# An antibody Fv against the loops and acidic helix of inorganic pyrophosphatase

The binder covered a patch of inorganic pyrophosphatase made mostly of loops, with a short stretch of helix along one side. The loops presented aromatic rings and prolines among charged residues, and the helix presented acidic side chains beside hydrophobic ones. All structures and binding outcomes described here were computational predictions, and none was measured.

Target sequence: MENLFWSRLDQLIASSEIIIDRPKGSRHPRYPDFTYPLDYGYLTGTTTVDGHGVDVWQGSVEHRRLTAIACTVDIEKKDAEIKLIIGCTEEDIGIIEDFHNGPFQSAIIIRRE

Starting Fv, with heavy (HC) and light (LC) variable domains: VH: EVQLVESGGGLVQPGGSLRLSCAASGYTFGDYYTHWVRQAPGKGLEWVGMISPEYLVTRFNPNFKDRFTISADTSKNTAYLQMNSLRAEDTAVYYCATSGYGEGYFAYWGQGTLVTVSS VL: DIQMTQSPSSLSASVGDRVTITCKSSQSLYYRFKGKNALAWYQQKPGKAPKLLIYWADKLQSGVPSRFSGSGSGTDFTLTISSLQPEDFATYYCQQYRHVPFTFGQGTKVEIK

A model of the two together, with the target as the first chain:
Amino acid sequence: MENLFWSRLDQLIASSEIIIDRPKGSRHPRYPDFTYPLDYGYLTGTTTVDGHGVDVWQGSVEHRRLTAIACTVDIEKKDAEIKLIIGCTEEDIGIIEDFHNGPFQSAIIIRRE
Amino acid sequence: EVQLVESGGGLVQPGGSLRLSCAASGYTFGDYYTHWVRQAPGKGLEWVGMISPEYLVTRFNPNFKDRFTISADTSKNTAYLQMNSLRAEDTAVYYCATSGYGEGYFAYWGQGTLVTVSS
Amino acid sequence: DIQMTQSPSSLSASVGDRVTITCKSSQSLYYRFKGKNALAWYQQKPGKAPKLLIYWADKLQSGVPSRFSGSGSGTDFTLTISSLQPEDFATYYCQQYRHVPFTFGQGTKVEIK
């Protein structure tokens, strides 16, 4: 039996729209030498502590199944967030993990099931 | 025309303190991390630490935490290395250098400032 | 911490020689997010700051002569100078930037024979 956390994330996703505002290969708006390794965006109609919608990584798999989350802590921005991981292979998840683990940010990946 | 200019080096006795400056020009200071790297006479390079430009958060080589601090004044495009409780083994040329966000290689370096810790 | 070991510690060579310097890391420098290895090579002449030659293991820095090249992946990396010139007599350092603290090899001094 799946825990309510995941099913409530599914409900949140179903009641929202995914907007990809940072397509794979696009440049970071502040750091122009930094490019996104996968499609990155957010859920419409949601908010986080910093006023942006819940962030989403969308991977290479055609169906949009939620398979994991990244739990991030950023000591530069002084925040902690979750990022939804949708349509990602294990290879995609490894890329996301490396993206969120640097000098000032750390993440753990929590896989569904 | 990227330039990094270190200053503040000199002779100091063991146990003393010294503050180094790294004045930056020719680029947007807030877009790059600033690093300190040192080199003892006749020795290799050793990374001291870094500061992020936006939130002024630092990371250090564990060998230097508790004795050295890094700060910056973004209005002056200047980073600082405060060195306390100096020891003879801290004698080195101190360089500042820059890296891009999410990167850690150093395309631009200052010419260095010599710190001599001598009793 | 990631240990960086260079070989040889020094070498003597003549103008026109092919020179190979190796660098080994105690951990993989592969960065899945970039699809690249987080390794740089520097040249340093006496009394001067280091100069970046190679980044991401095999990318030539702008303004560096094409006789310099980098190769390798994972834990084993090589700097090659295809035809040594008088201005290439210097000390060469590798550096990892995969994980803080960033670390350098001990250096390789290239001297005239």

Residues were numbered sequentially along each chain, and those without an HC or LC label belong to the target. Each mutant was built on the current lead, initially the starting Fv, and compared with it.

## The LC at the helix

The first mutant had phenylalanine in place of LC Tyr31, serine in place of LC Arg32 and lysine in place of LC Arg98. By the model, it was far less likely to bind. All the original residues had met target Asp98: the tyrosine rested against it and both arginines formed salt bridges with it. The mutant could not be placed reliably on the target, and the loss could not be assigned to any one mutation.

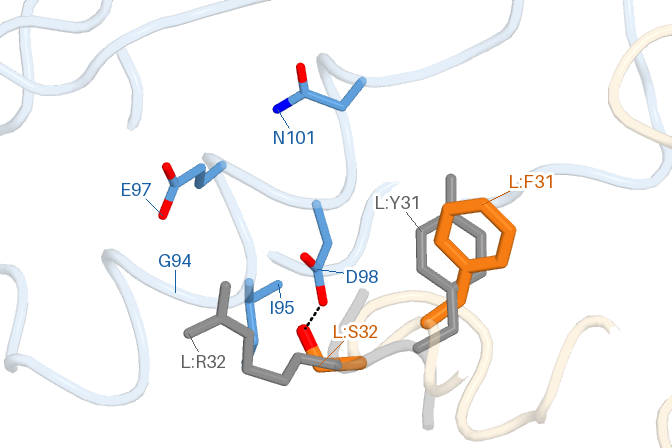
Serine in place of LC Arg32 and phenylalanine in place of LC Tyr31 are shown near target Glu97 and Asp98, with old side chains gray, new ones orange and target residues blue. Only one of the repeated predictions is pictured each time, with dashes for its possible hydrogen bonds; some don't hold up in repeat predictions, and the text doesn't count them.

Leucine in place of LC Arg32, on its own, made predicted binding less likely and left the binding position uncertain. The arginine had lain along Gly94 and Ile95 while pairing with Glu97 and Asp98. Leucine offers hydrophobic surface but no charge, which suggested that this acidic site needed more than packing.

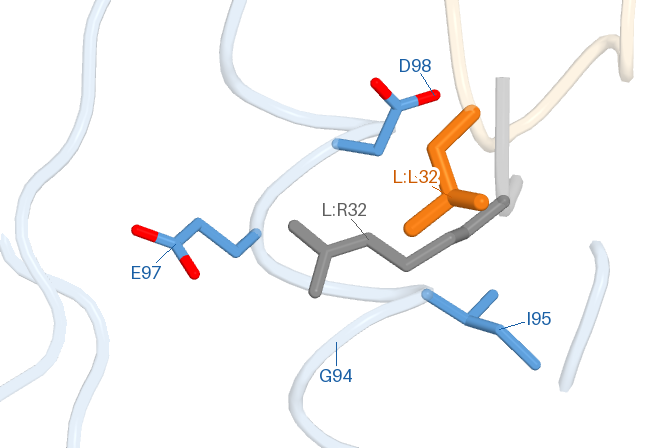
Leucine in place of LC Arg32 is shown with target Gly94, Ile95, Glu97 and Asp98.

## The HC loops and the flanks of the site

With phenylalanine in place of HC Tyr55, the Fv was more likely to bind, by the model, and this mutant became the current lead. Tyrosine had packed against Glu76 and Lys77, whereas phenylalanine lay against Arg30 and Glu76. The hydroxyl appeared dispensable, although the shift in contacts did not clearly explain the gain.

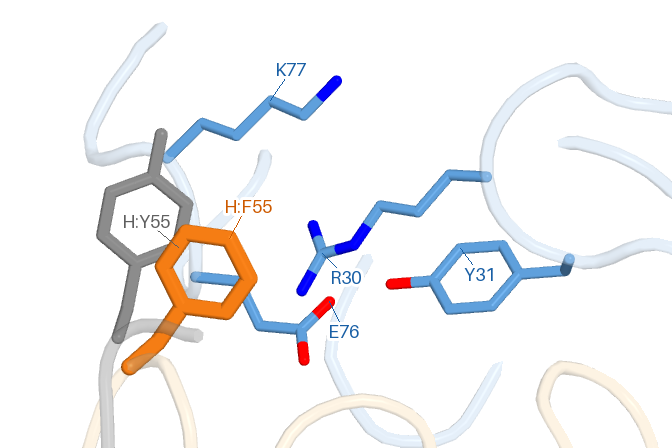
Phenylalanine in place of HC Tyr55 is shown with target Arg30, Tyr31, Glu76 and Lys77.

Alanine in place of HC Asp31, together with lysine in place of LC Arg98, lowered the modelled likelihood of binding. The aspartate had only grazed target Tyr31, while the arginine had formed a salt bridge with Asp98. Neither replacement kept a lasting contact, though LC Tyr31 gained a hydrogen bond to the Asn101 backbone. Lysine preserves charge but is shorter and lacks arginine's broad guanidinium group, so the lost bridge was a plausible but unisolated cause.

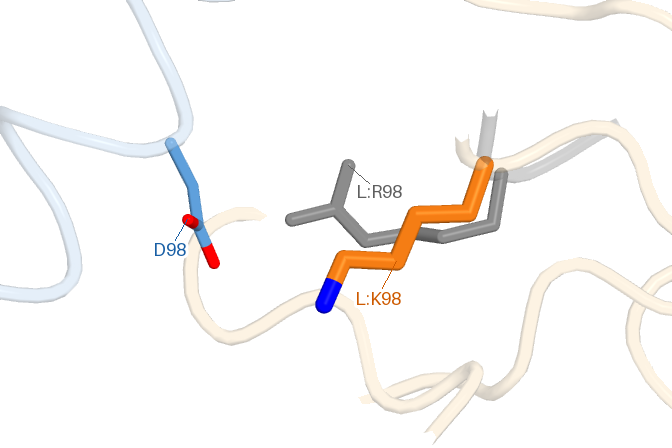
Lysine in place of LC Arg98 is shown beside target Asp98.

Another mutant combined glutamate in place of HC Gly30, aspartate in place of HC Phe55 and arginine in place of HC Tyr101. The model rated it far less likely to bind and found no dependable arrangement for the complex. The glycine had scarcely reached target Arg30, but HC Phe55 had packed against Arg30 and Glu76, and HC Tyr101 against Tyr31 and Phe34. Exchanging these rings for charges may have removed packing and set like charges near Glu76.

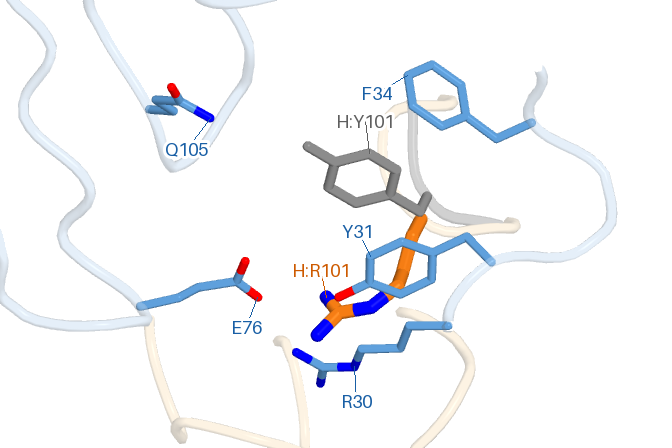
Arginine in place of HC Tyr101, laid onto the earlier design's pose, is shown near target Arg30, Tyr31 and Phe34.

Arginine in place of HC Gly30 and phenylalanine in place of HC Gly102 gave a mutant more likely to bind, by the model, and both were carried forward. The arginine made no persistent contact. The phenylalanine packed against Phe34 and Phe99, which glycine had left unengaged, and HC Tyr101 now reached Pro103. Covering this hydrophobic patch probably outweighed a lost hydrogen bond from LC Tyr31 to the Asp98 backbone, although neither mutation was tested alone.

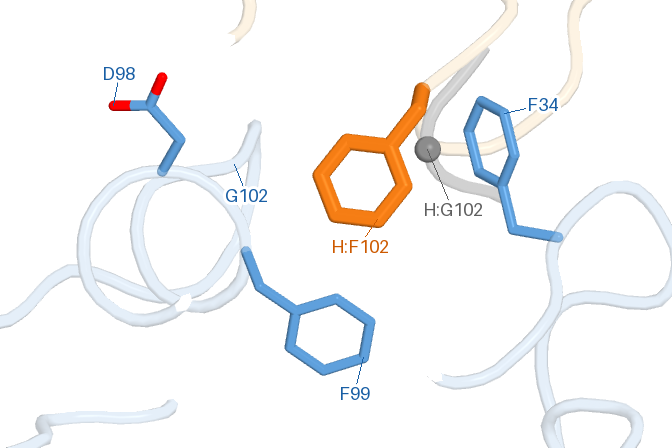
Phenylalanine in place of HC Gly102 is shown with target Phe34, Asp98, Phe99 and Gly102.

Glycine in place of HC Tyr32, with isoleucine in place of HC Tyr101, left the Fv far less likely to bind in the prediction. HC position 32 touched the target only lightly before and after. HC Tyr101 had spanned target Tyr31, Pro103 and Phe104, whereas the shorter, branched isoleucine reached only Tyr31. Reduced coverage was a likely cause, though glycine may also have loosened its own loop.

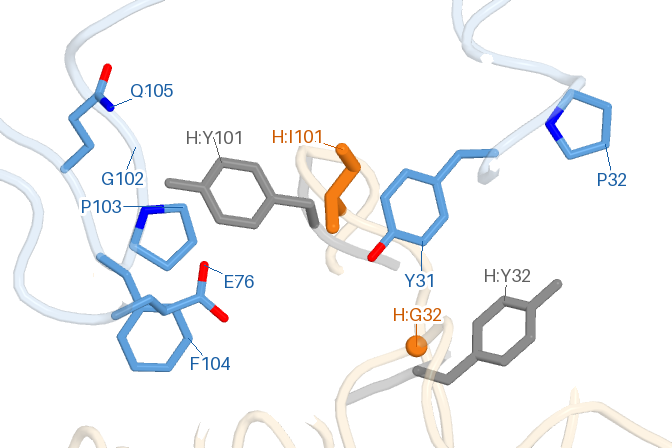
Isoleucine in place of HC Tyr101 and glycine in place of HC Tyr32 are shown near target Tyr31, Pro32, Pro103 and Phe104.

## Side chains around target Glu76, Asp98 and Phe104

Restoring tyrosine in place of HC Phe55 left predicted binding about as likely as before, and the current lead was retained. Phenylalanine had by now packed only against Glu76, and tyrosine added Lys77. The earlier preference for phenylalanine thus seemed to depend on the surrounding sequence.

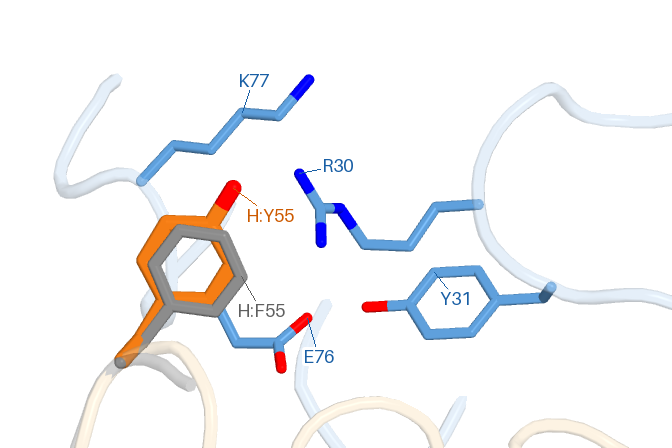
Tyrosine in place of HC Phe55 is shown with target Arg30, Tyr31, Glu76 and Lys77.

Phenylalanine in place of LC Tyr31 made no appreciable difference to the modelled chance of binding and was not kept. Packing against Asp98 dwindled to a light touch, suggesting that the hydroxyl contributed little.

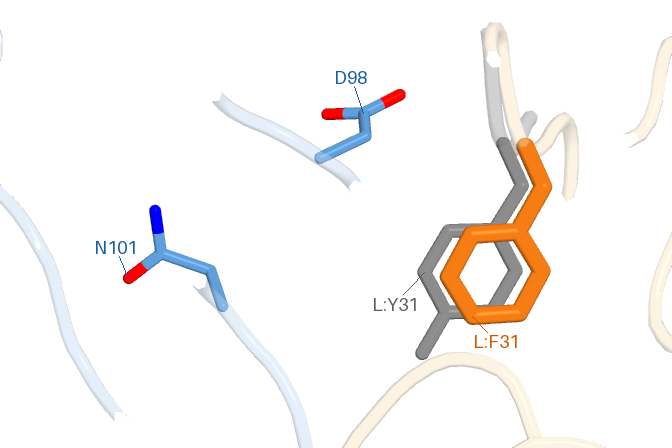
Phenylalanine in place of LC Tyr31 is shown with target Asp98 and Asn101.

With tryptophan in place of HC Arg59, the model judged binding less likely. Arginine had hydrogen-bonded to the Pro103 backbone and packed against Phe104. Tryptophan covered Ile75, Glu76 and Phe104 but lost that bond, and neighbouring HC Met50, HC Ser52 and HC Val57 gave up packing. The bulky ring may have crowded a well-fitted region, at a cost that new contacts elsewhere did not repay.

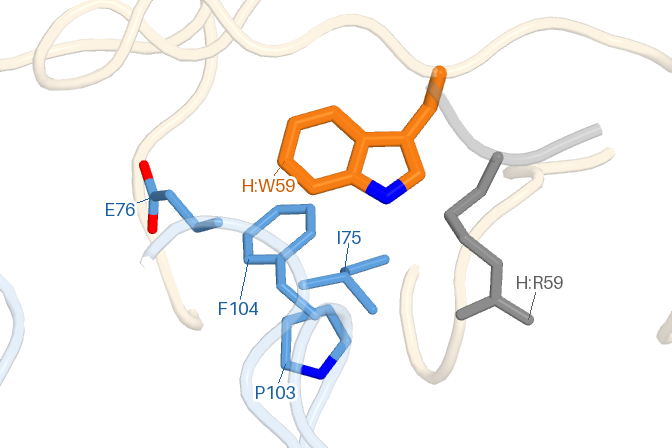
Tryptophan in place of HC Arg59 is shown with target Ile75, Glu76, Pro103 and Phe104.

A mutant with threonine in place of HC Ser52 and serine in place of HC Tyr101 was predicted to be far less likely to bind. HC Ser52 had hydrogen-bonded to Glu76 and sat against Phe104, and HC Tyr101 had bridged Tyr31, Pro103 and Phe104. No trustworthy complex emerged. Losing the ring again accompanied a large decline, although threonine's extra methyl group may also have interfered.

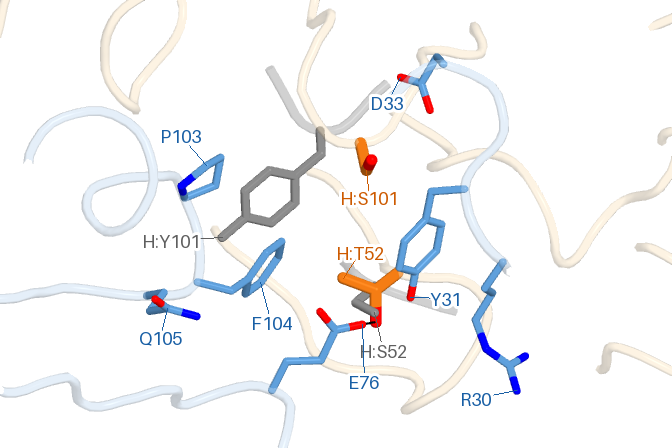
Serine in place of HC Tyr101 and threonine in place of HC Ser52 are shown near target Tyr31, Glu76, Pro103 and Phe104.

## The HC and LC loops across the site

Aspartate in place of HC Tyr32, paired with methionine in place of LC Phe33, made binding far less likely, by the model, and the placement was unresolved. The tyrosine had only brushed Pro32, whereas LC Phe33 had nestled among Pro37, Ile95, Asp98 and Phe99. Flexible methionine may have filled that site poorly, but the other large decline involving HC Tyr32 left open a structural role for that residue.

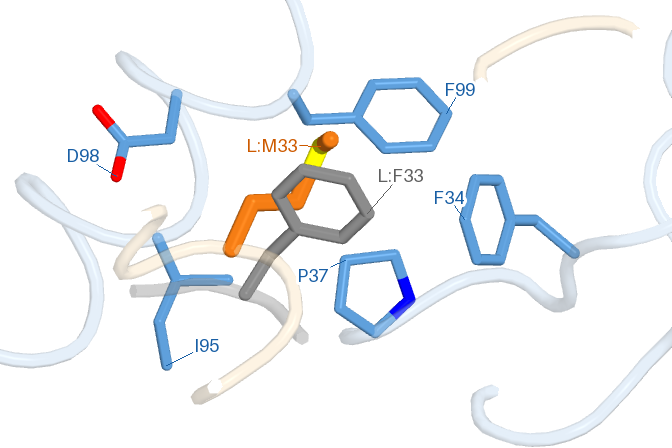
Methionine in place of LC Phe33, laid onto the earlier design's pose, is shown with target Phe34, Pro37, Ile95, Asp98 and Phe99.

Arginines in place of HC Gly100 and LC Tyr31 left the predicted likelihood of binding essentially unchanged, and neither was adopted. HC Arg100 formed a salt bridge with Asp33, which glycine had hardly reached. LC Arg31 replaced simple packing with a salt bridge to Asp98 and hydrogen bonds to the Asp98 and Asn101 backbones. However, LC Arg32 lost its bonds to Gly94 and Glu97, so the gains may have been offset.

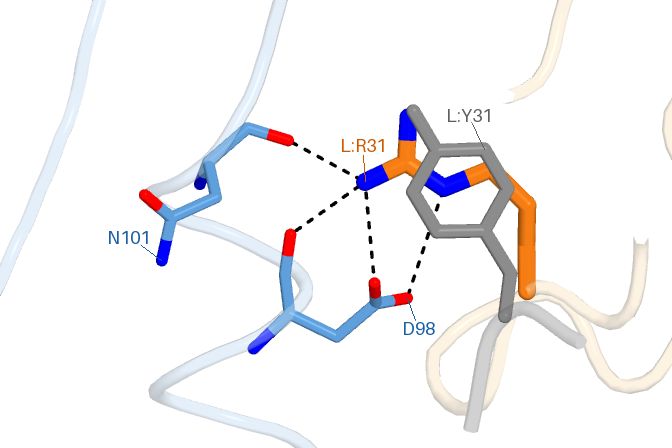
Arginine in place of LC Tyr31 is shown with target Asp98 and Asn101.

Tyrosine in place of HC Phe55, phenylalanine in place of LC Tyr31 and glutamine in place of LC Ala38 together made the Fv more likely to bind, by the model. This mutant became the current lead. HC Tyr55 added packing against Lys77, LC Phe31 stayed against Asp98, and LC Phe33 lost its contact with Asp98. LC position 38 had no stable target contact with either residue. The aromatic mutations had each been neutral alone, so the glutamine or the combination may have acted indirectly, but the contacts did not explain the gain.

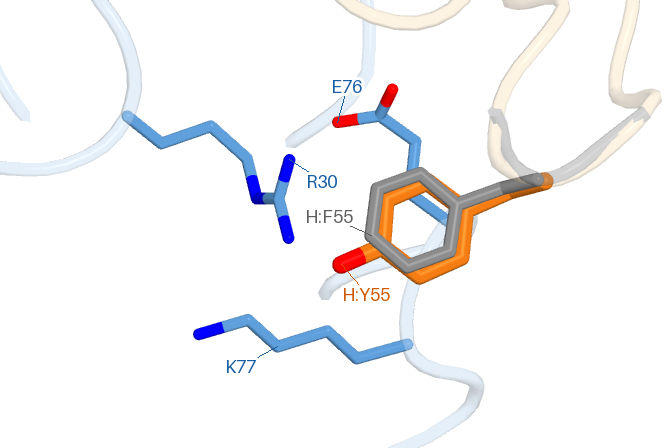
Tyrosine in place of HC Phe55 is shown with target Arg30, Glu76 and Lys77.

Asparagine in place of HC Ser52, valine in place of HC Arg59 and histidine in place of LC Arg32 produced a mutant far less likely to bind, according to the model. Asparagine kept the hydrogen bond to Glu76 but lost Phe104, while valine kept Phe104 but lost the bond to the Pro103 backbone. Histidine, which is largely uncharged, still lay along the helix and hydrogen-bonded to Asp98, but made no salt bridge with it or Glu97. These losses probably accumulated.

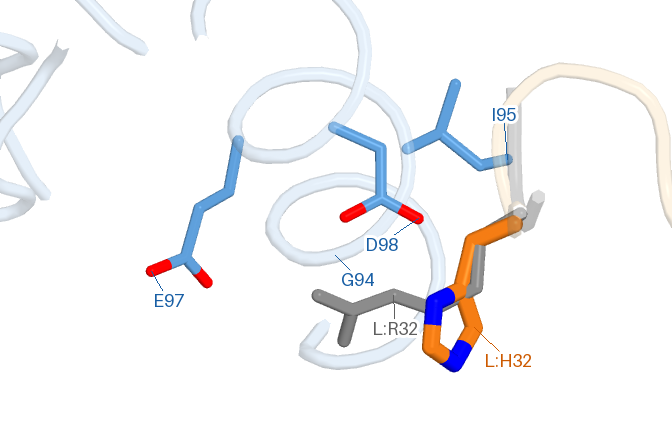
Histidine in place of LC Arg32 is shown with target Gly94, Ile95, Glu97 and Asp98.

## What the target favored in a binder

The best design differed from the start by HC Arg30, HC Phe102, LC Phe31 and LC Gln38, with HC position 55 back at tyrosine. By the model, it was far more likely to bind than the starting Fv, and its interface was predicted with confidence.

Final sequence: VH: EVQLVESGGGLVQPGGSLRLSCAASGYTFRDYYTHWVRQAPGKGLEWVGMISPEYLVTRFNPNFKDRFTISADTSKNTAYLQMNSLRAEDTAVYYCATSGYFEGYFAYWGQGTLVTVSS VL: DIQMTQSPSSLSASVGDRVTITCKSSQSLYFRFKGKNQLAWYQQKPGKAPKLLIYWADKLQSGVPSRFSGSGSGTDFTLTISSLQPEDFATYYCQQYRHVPFTFGQGTKVEIK

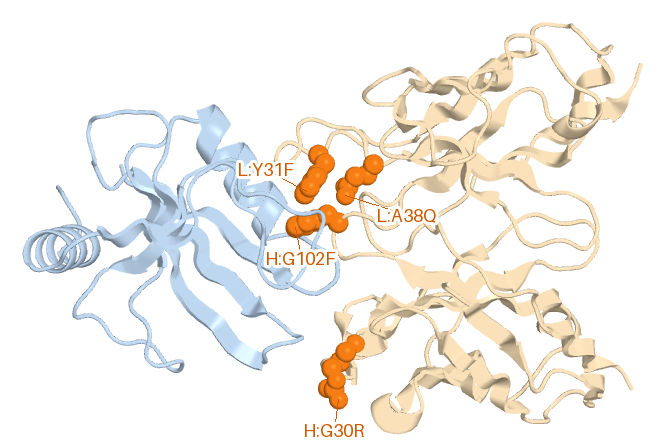
The whole final complex is shown with the target pale blue, the binder pale orange and side chains that differ from the start as orange spheres.

At the acidic helix, the predictions favored arginine at LC 32 and LC 98, paired with target Glu97 and Asp98. Over the hydrophobic surfaces they favored aromatic rings: HC Tyr101 across Tyr31, Pro103 and Phe104, and HC Phe102 and LC Phe33 against Phe34 and Phe99. Around Glu76 and Phe104, the preferred arrangement had a small hydrogen-bonding serine at HC 52, HC Tyr33 against both residues, and HC Arg59 reaching the Pro103 backbone. Either tyrosine or phenylalanine suited HC 55 and LC 31.

The predictions disfavored removing the charge at LC 32 or placing tryptophan at HC 59. Evidence from combined mutations also argued against replacing the rings at HC 32, HC 101 and LC 33, enlarging HC Ser52, or using lysine at LC 98. Added salt bridges brought no predicted benefit when existing ones were lost along the way.